# Fitting an antibody to the strands and loops of a PDZ domain-containing protein

This site asked a binder to cover exposed nonpolar side chains while satisfying the charges, histidines and backbone groups scattered among them. Burying nonpolar surface is generally favorable, but a polar group that loses its water needs a new partner. The target was a PDZ domain-containing protein from a marine sediment metagenome, and the binder was an antibody Fv carrying mutations chosen by a script. Every structure and binding judgment here came from computation, not experiment.

Target sequence: MQGFKICDDKGFHIGLANGFTVSVQFGRGNYCQHHHDTNWGTPNAGRSFDAETAVFSPEDVLIPVNGNTVQGWQRPNDVVRLLTVVARQKITATHIRLKK

Starting Fv: VH: QVHLEESGGGLVKPGGSLRLSCVASGFTFNGHEMSWIRQAPGKGLEWLSYIYSDGGTTSNADSMKGRFTISRDNARSSLYLQVHSLRVEDTAVYYCARIGDSPSEPVYAFDHWGQGTLVTVSS VL: QSALTQPPSASGTPGQRVTISCSGSSSIIRRGILHWYQQLPGTAPKLLIYSDNKRPSGVPDRFSGSRSGTSASLAISGLRSEDEADYYCAALEYLTYPWVFGTGTKVTVL

Residues are numbered sequentially along each chain, without an antibody numbering scheme.

At the start, CDR-H3 lay over target Tyr31, while heavy Tyr108 and light Tyr94 hydrogen-bonded to target Glu52. Salt bridges joined heavy Asp54 to target Arg28 and light Arg31 to target Asp60.

## The light-chain loops and CDR-H1

The first design put tyrosine in place of heavy Gly31, lysine in place of light Gly32, tyrosine in place of light Ile33 and tryptophan in place of light Tyr97. It ranked far worse than the start, and the model could not place it reliably. Light Ile33 had rested against target Val70, while the others had only grazed the surface. Every replacement was larger, so crowding was plausible, but no single mutation could be blamed.

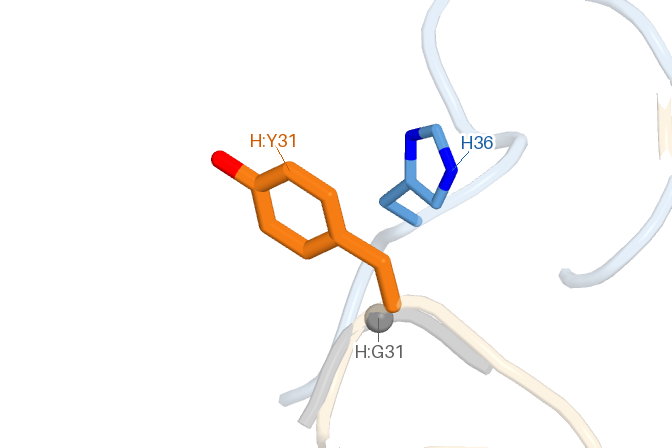
Tyrosine (orange) in place of heavy Gly31 (gray), overlaid on the earlier pose beside target His36 (blue). These views use one predicted model apiece and draw its polar contacts as dashes; the text counts only contacts that most of the models share.

Threonine in place of heavy Gly100, valine in place of light Arg30 and phenylalanine in place of light Arg31 gave a far poorer predicted binder, again without a trustworthy pose. The heavy Gly100 backbone had hydrogen-bonded to target Tyr31, and the arginines had covered target Phe56, Asp60 and Val61. Phenylalanine could not preserve the salt bridge to target Asp60, which may have contributed.

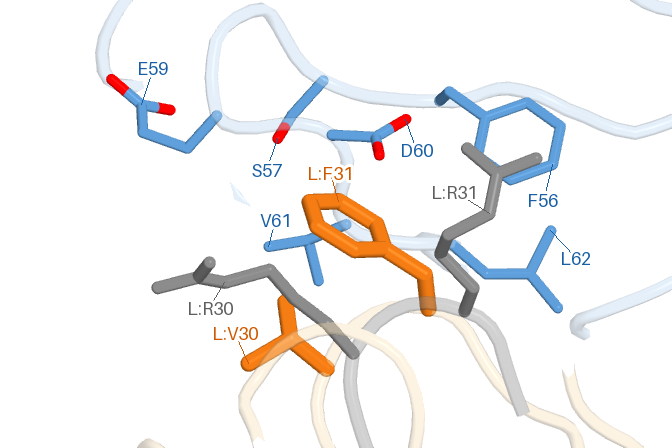
Valine and phenylalanine in place of light Arg30 and Arg31, overlaid on the earlier pose near target Phe56, Asp60 and Val61.

With proline in place of heavy Gly31, glutamine in place of heavy Ser102 and phenylalanine in place of light Tyr97, the ranking was essentially unchanged. Proline settled against target His36, glutamine lost a faint contact with target Trp73, and phenylalanine stayed peripheral. A new hydrogen bond from light Arg30 to the target Glu59 backbone brought no evident net gain, and the start remained the current lead.

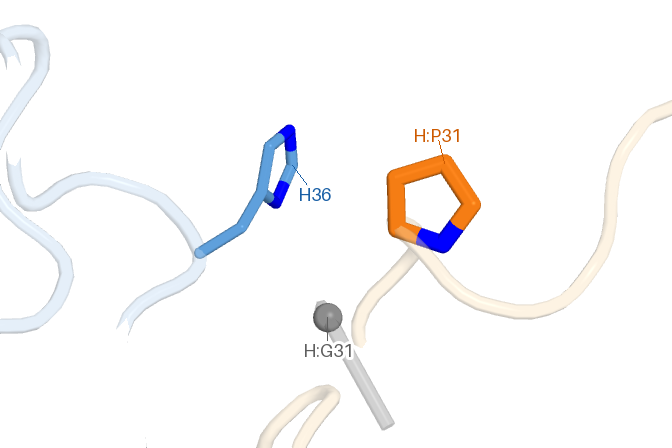
Proline in place of heavy Gly31, beside target His36.

Next came tyrosine in place of light Ser51, threonine in place of light Tyr94 and asparagine in place of light Tyr97. By the model, this design was far less likely to bind, and its placement was uncertain. Light Ser51 and Tyr97 had been marginal, whereas light Tyr94 had bonded to target Glu52 and covered target Ala54, Phe56, Leu62 and Val70. Threonine has a hydroxyl but lacks the ring's reach and area, making that mutation the likeliest cause.

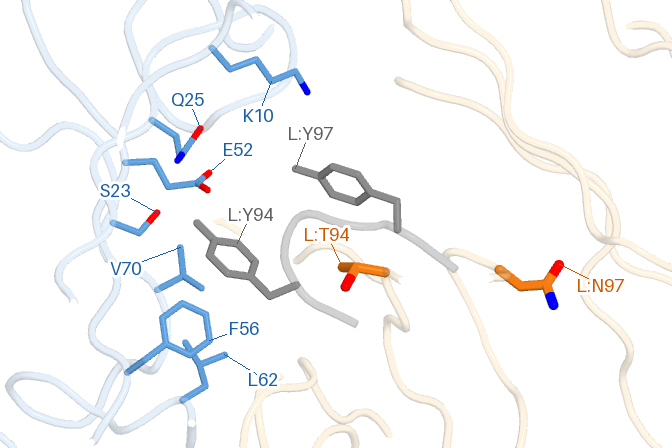
Threonine and asparagine in place of light Tyr94 and Tyr97, overlaid on the earlier pose near target Lys10, Glu52, Phe56 and Val70.

## CDR-H2 and the target loop around His36

Asparagine in place of heavy Ser53 and serine in place of heavy Pro103 left the design about level with the current lead. Heavy residue 53 switched its hydrogen bond from the backbone of target Asp37 to that of His35. A glancing contact with target Trp73 disappeared, as did CDR-H3 hydrogen bonds to target His36 and Tyr31. Neither mutation was kept.

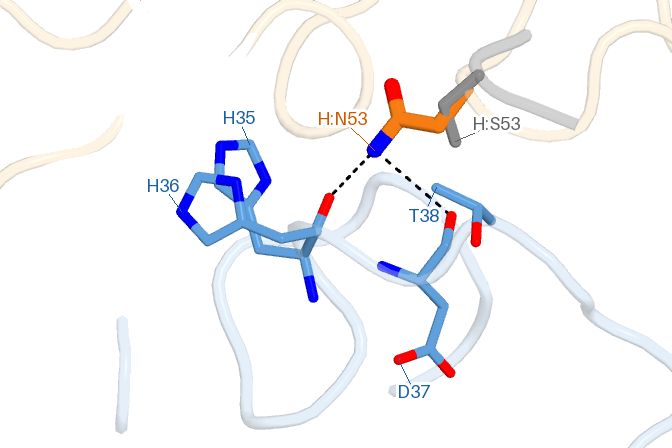
Asparagine in place of heavy Ser53, with target His35 through Thr38.

A design with isoleucine in place of heavy Gly56 and phenylalanine in place of light Asp52 ranked better and became the current lead. Where glycine had made no lasting contact, isoleucine lay against target Trp40, a natural pairing of an aliphatic side chain with an indole. The phenylalanine found no steady partner, while light Ile33 gained contact with target Leu62. Added nonpolar burial probably helped, although the mutations were not tested separately.

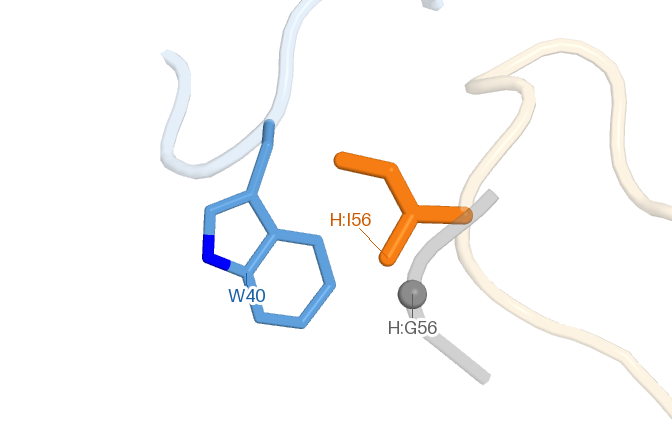
Isoleucine in place of heavy Gly56, beside target Trp40.

Arginine in place of heavy Gly31, threonine in place of heavy Ser104, isoleucine in place of heavy Val107 and arginine in place of light Tyr97 made a better predicted binder. All four were carried forward. Heavy Arg31 kept the backbone hydrogen bond that glycine had by then formed with target His36 and also leaned against that residue. Light Arg97 merely brushed target Gly29 and Asn30, and the other two stayed marginal. Covering the histidine was the most visible explanation, though an unproven one.

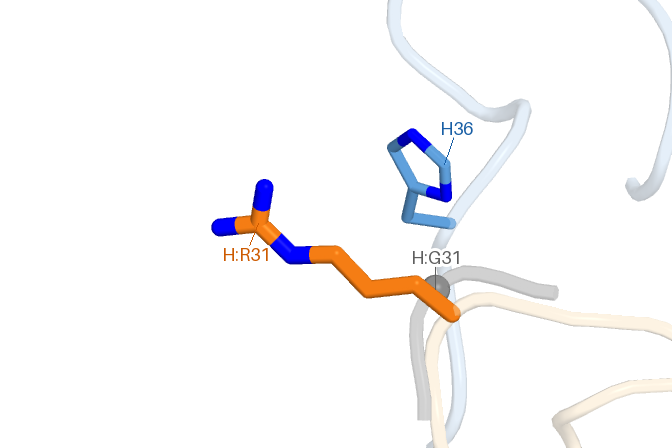
Arginine in place of heavy Gly31, beside target His36.

## CDR-H3, CDR-L3 and the CDR-L2 edge

The next design had glutamate in place of heavy Ile99, asparagine in place of light Leu95 and isoleucine in place of light Pro98. The model judged it more likely to bind, and it became the current lead. None of the new side chains engaged the target firmly, and the leucine's contact with target Gln25 was lost. However, light Arg97 now formed a salt bridge with target Glu52, heavy Asp101 bonded to target His36, and the heavy Ile107 backbone bonded to target Tyr31. The benefit therefore seemed indirect, perhaps through repositioned loops.

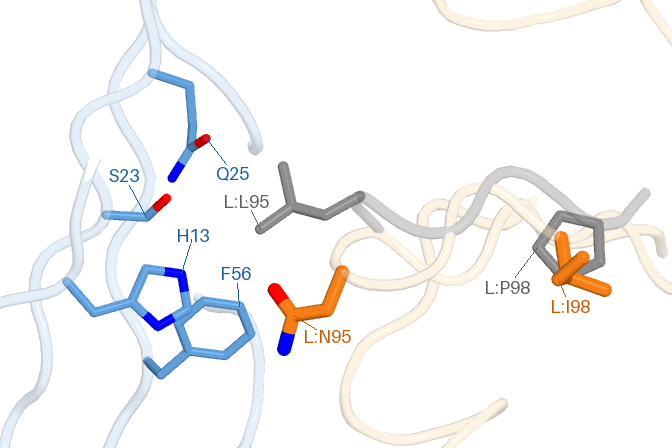
Asparagine and isoleucine in place of light Leu95 and Pro98, with target His13, Gln25 and Phe56.

Serine in place of heavy Asn30, proline in place of heavy Gly100 and phenylalanine in place of light Trp99 ranked worse. The shorter serine gave up contact with target Thr38, and the backbones of heavy residues 100 and 107 lost their hydrogen bonds to target Tyr31, although heavy Glu99 gained one. Light residue 99 had no steady target contact in either form, so any effect there was probably structural.

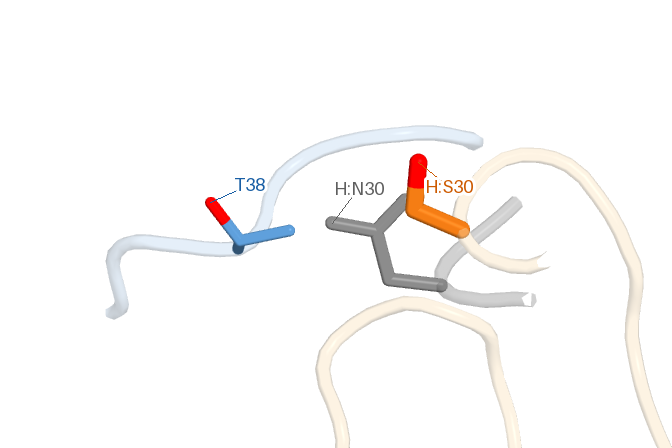
Serine in place of heavy Asn30, near target Thr38.

Tyrosines in place of light Ser51 and light Phe52 produced a poorer predicted binder. Light Tyr51 pressed against target Thr69, which serine had only skimmed, while light Tyr52 made no lasting contact. Heavy Tyr52 even gained a hydrogen bond to target Lys10. The contacts did not explain the decline.

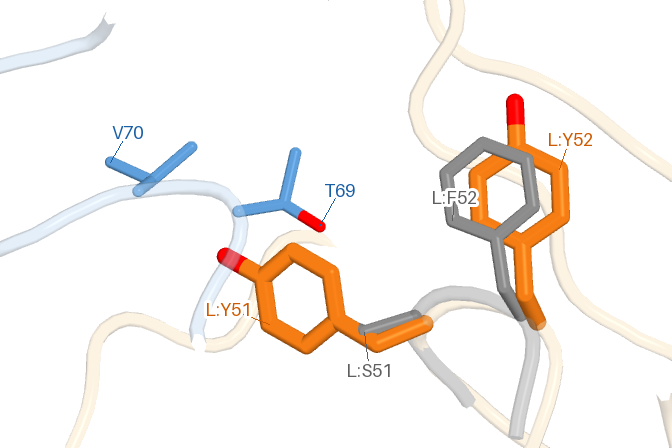
Tyrosines in place of light Ser51 and Phe52, with target Thr69 and Val70.

With threonine in place of heavy Glu33 and proline in place of heavy Gly100, the design ranked better and took over as the current lead. The glutamate had lain loosely near target Gly29 and His35, and threonine withdrew from both. Proline this time kept the backbone hydrogen bond to target Tyr31, and heavy Asp54 gained a main-chain bond with target Asp37. Removing a poorly paired charge may have helped. Since the same proline had appeared in a poorer design, its value could not be separated from its companions.

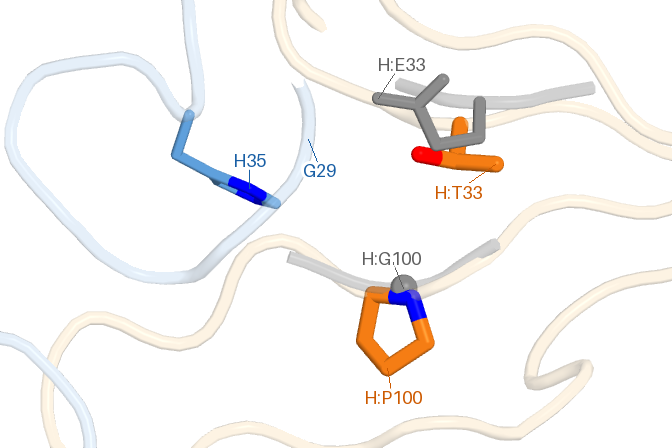
Threonine and proline in place of heavy Glu33 and Gly100, with target Gly29 and His35.

## Around target Glu52 and Arg28

Aspartates in place of heavy Ser53 and Glu99, tryptophan in place of heavy Tyr108 and histidine in place of light Gly32 made binding less likely, by the model. Heavy Tyr108 had fitted among target Tyr31, Glu52 and Val70, hydrogen-bonding to the glutamate, whereas tryptophan made only glancing contacts. Heavy Asp99 lost the bond to target Tyr31, presumably for lack of reach. A new bond from heavy Asp53 to target His36 apparently did not compensate, and light His32 stayed peripheral.

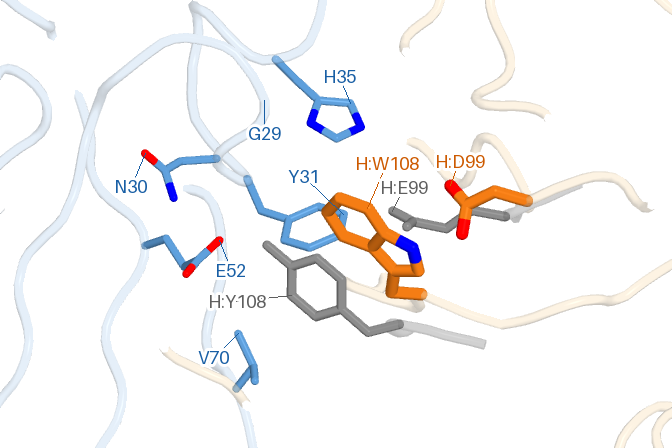
Tryptophan and aspartate in place of heavy Tyr108 and Glu99, with target Tyr31, Glu52 and Val70.

Another design carried leucine in place of heavy Ser53, glycine in place of heavy Asp54, tyrosine in place of heavy Ile107 and proline in place of light Arg97. It ranked far worse. Leucine maintained contact with target His36, and the new tyrosine's backbone bonded to target Tyr31. But the salt bridges to target Arg28 and Glu52 both vanished, and heavy Pro106 shifted from target Gln71 and Gly72 toward Trp73. Lost charge pairing was the simplest reading.

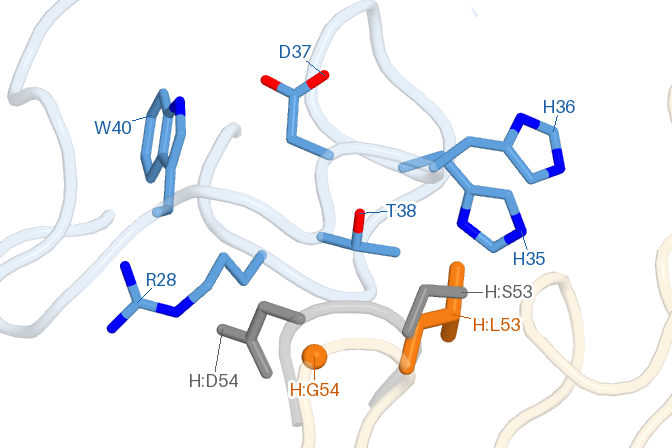
Leucine and glycine in place of heavy Ser53 and Asp54, with target Arg28, His36 and Asp37.

Serine in place of heavy Asn30, alanine in place of heavy Arg31, glycine in place of heavy Asp54 and asparagine in place of light Tyr94 yielded a far poorer predicted binder. The smaller side chains gave up close contact with target Thr38 and His36, the salt bridge to target Arg28, and nearly everything the tyrosine had covered. New backbone-mediated bonds to target His36 and Asp37 seemed a poor exchange.

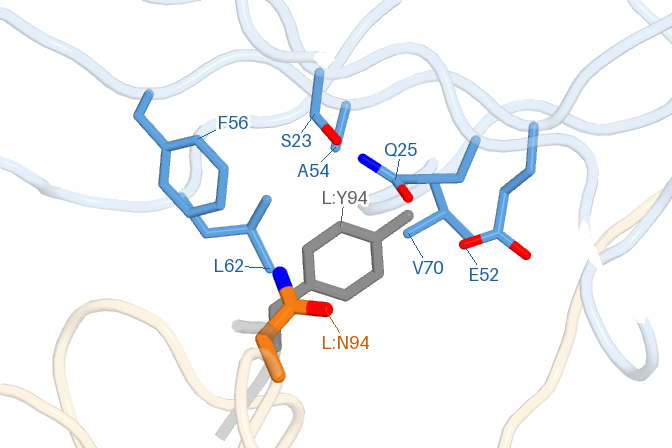
Asparagine in place of light Tyr94, with target Glu52, Ala54, Phe56, Leu62 and Val70.

Alanine in place of heavy Ser53 and histidine in place of heavy Tyr108 ranked worse. Histidine still lay against target Tyr31 but engaged neither target Glu52 nor Val70, and alanine lost the serine's contact with target His36. Together with the tryptophan design, this suggested that heavy position 108 needed tyrosine's length and hydroxyl, although both designs also changed heavy Ser53.

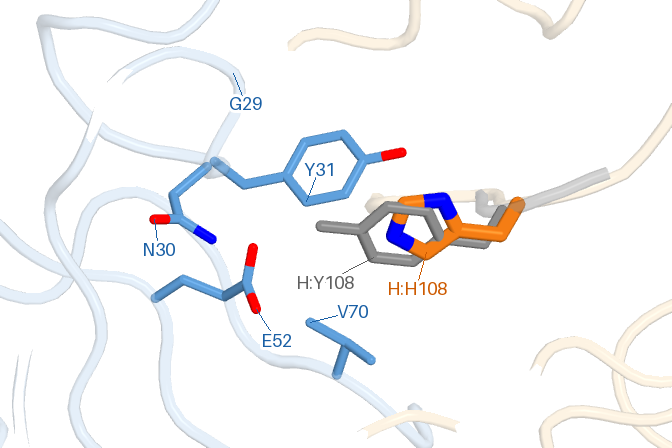
Histidine in place of heavy Tyr108, with target Tyr31, Glu52 and Val70.

## The whole interface

The best design was the one that added heavy Thr33 and Pro100. It also carried heavy Arg31, Ile56, Glu99, Thr104 and Ile107, and light Phe52, Asn95, Arg97 and Ile98. It ranked far better than the start, with a confidently predicted interface.

Final Fv: VH: QVHLEESGGGLVKPGGSLRLSCVASGFTFNRHTMSWIRQAPGKGLEWLSYIYSDGITTSNADSMKGRFTISRDNARSSLYLQVHSLRVEDTAVYYCAREPDSPTEPIYAFDHWGQGTLVTVSS VL: QSALTQPPSASGTPGQRVTISCSGSSSIIRRGILHWYQQLPGTAPKLLIYSFNKRPSGVPDRFSGSRSGTSASLAISGLRSEDEADYYCAALEYNTRIWVFGTGTKVTVL

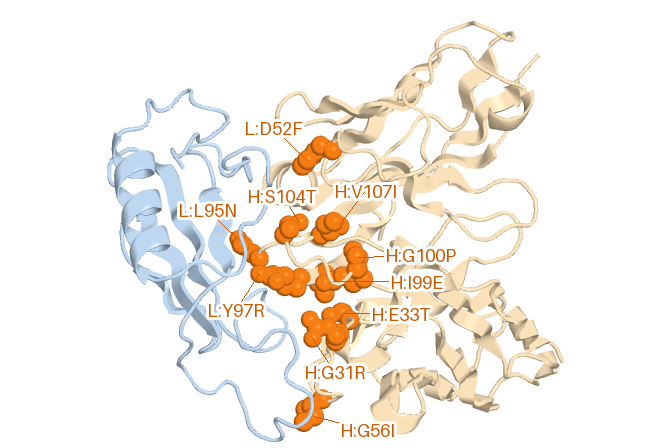
The final complex, with the target pale blue, the binder pale orange and side chains that differ from the start as orange spheres.

The predictions favored tyrosines at light 94 and heavy 108, each bonding to target Glu52 while covering nearby nonpolar surface. They also favored complementary charges: aspartate at heavy 54 for target Arg28, arginine at light 31 for target Asp60, and arginine at light 97 for target Glu52. Target Tyr31 was held by heavy Pro106, the heavy Pro100 backbone and the long side chain of heavy Glu99. At the rim, the preferred designs set a nonpolar heavy residue 56 against target Trp40 and heavy Arg31 against target His36.

Because mutations came in groups, these individual preferences remained inferences. The predictions argued against enlarging several close-lying residues at once, removing paired charges, or exchanging either central tyrosine for a small polar residue or, at heavy 108, even another aromatic ring.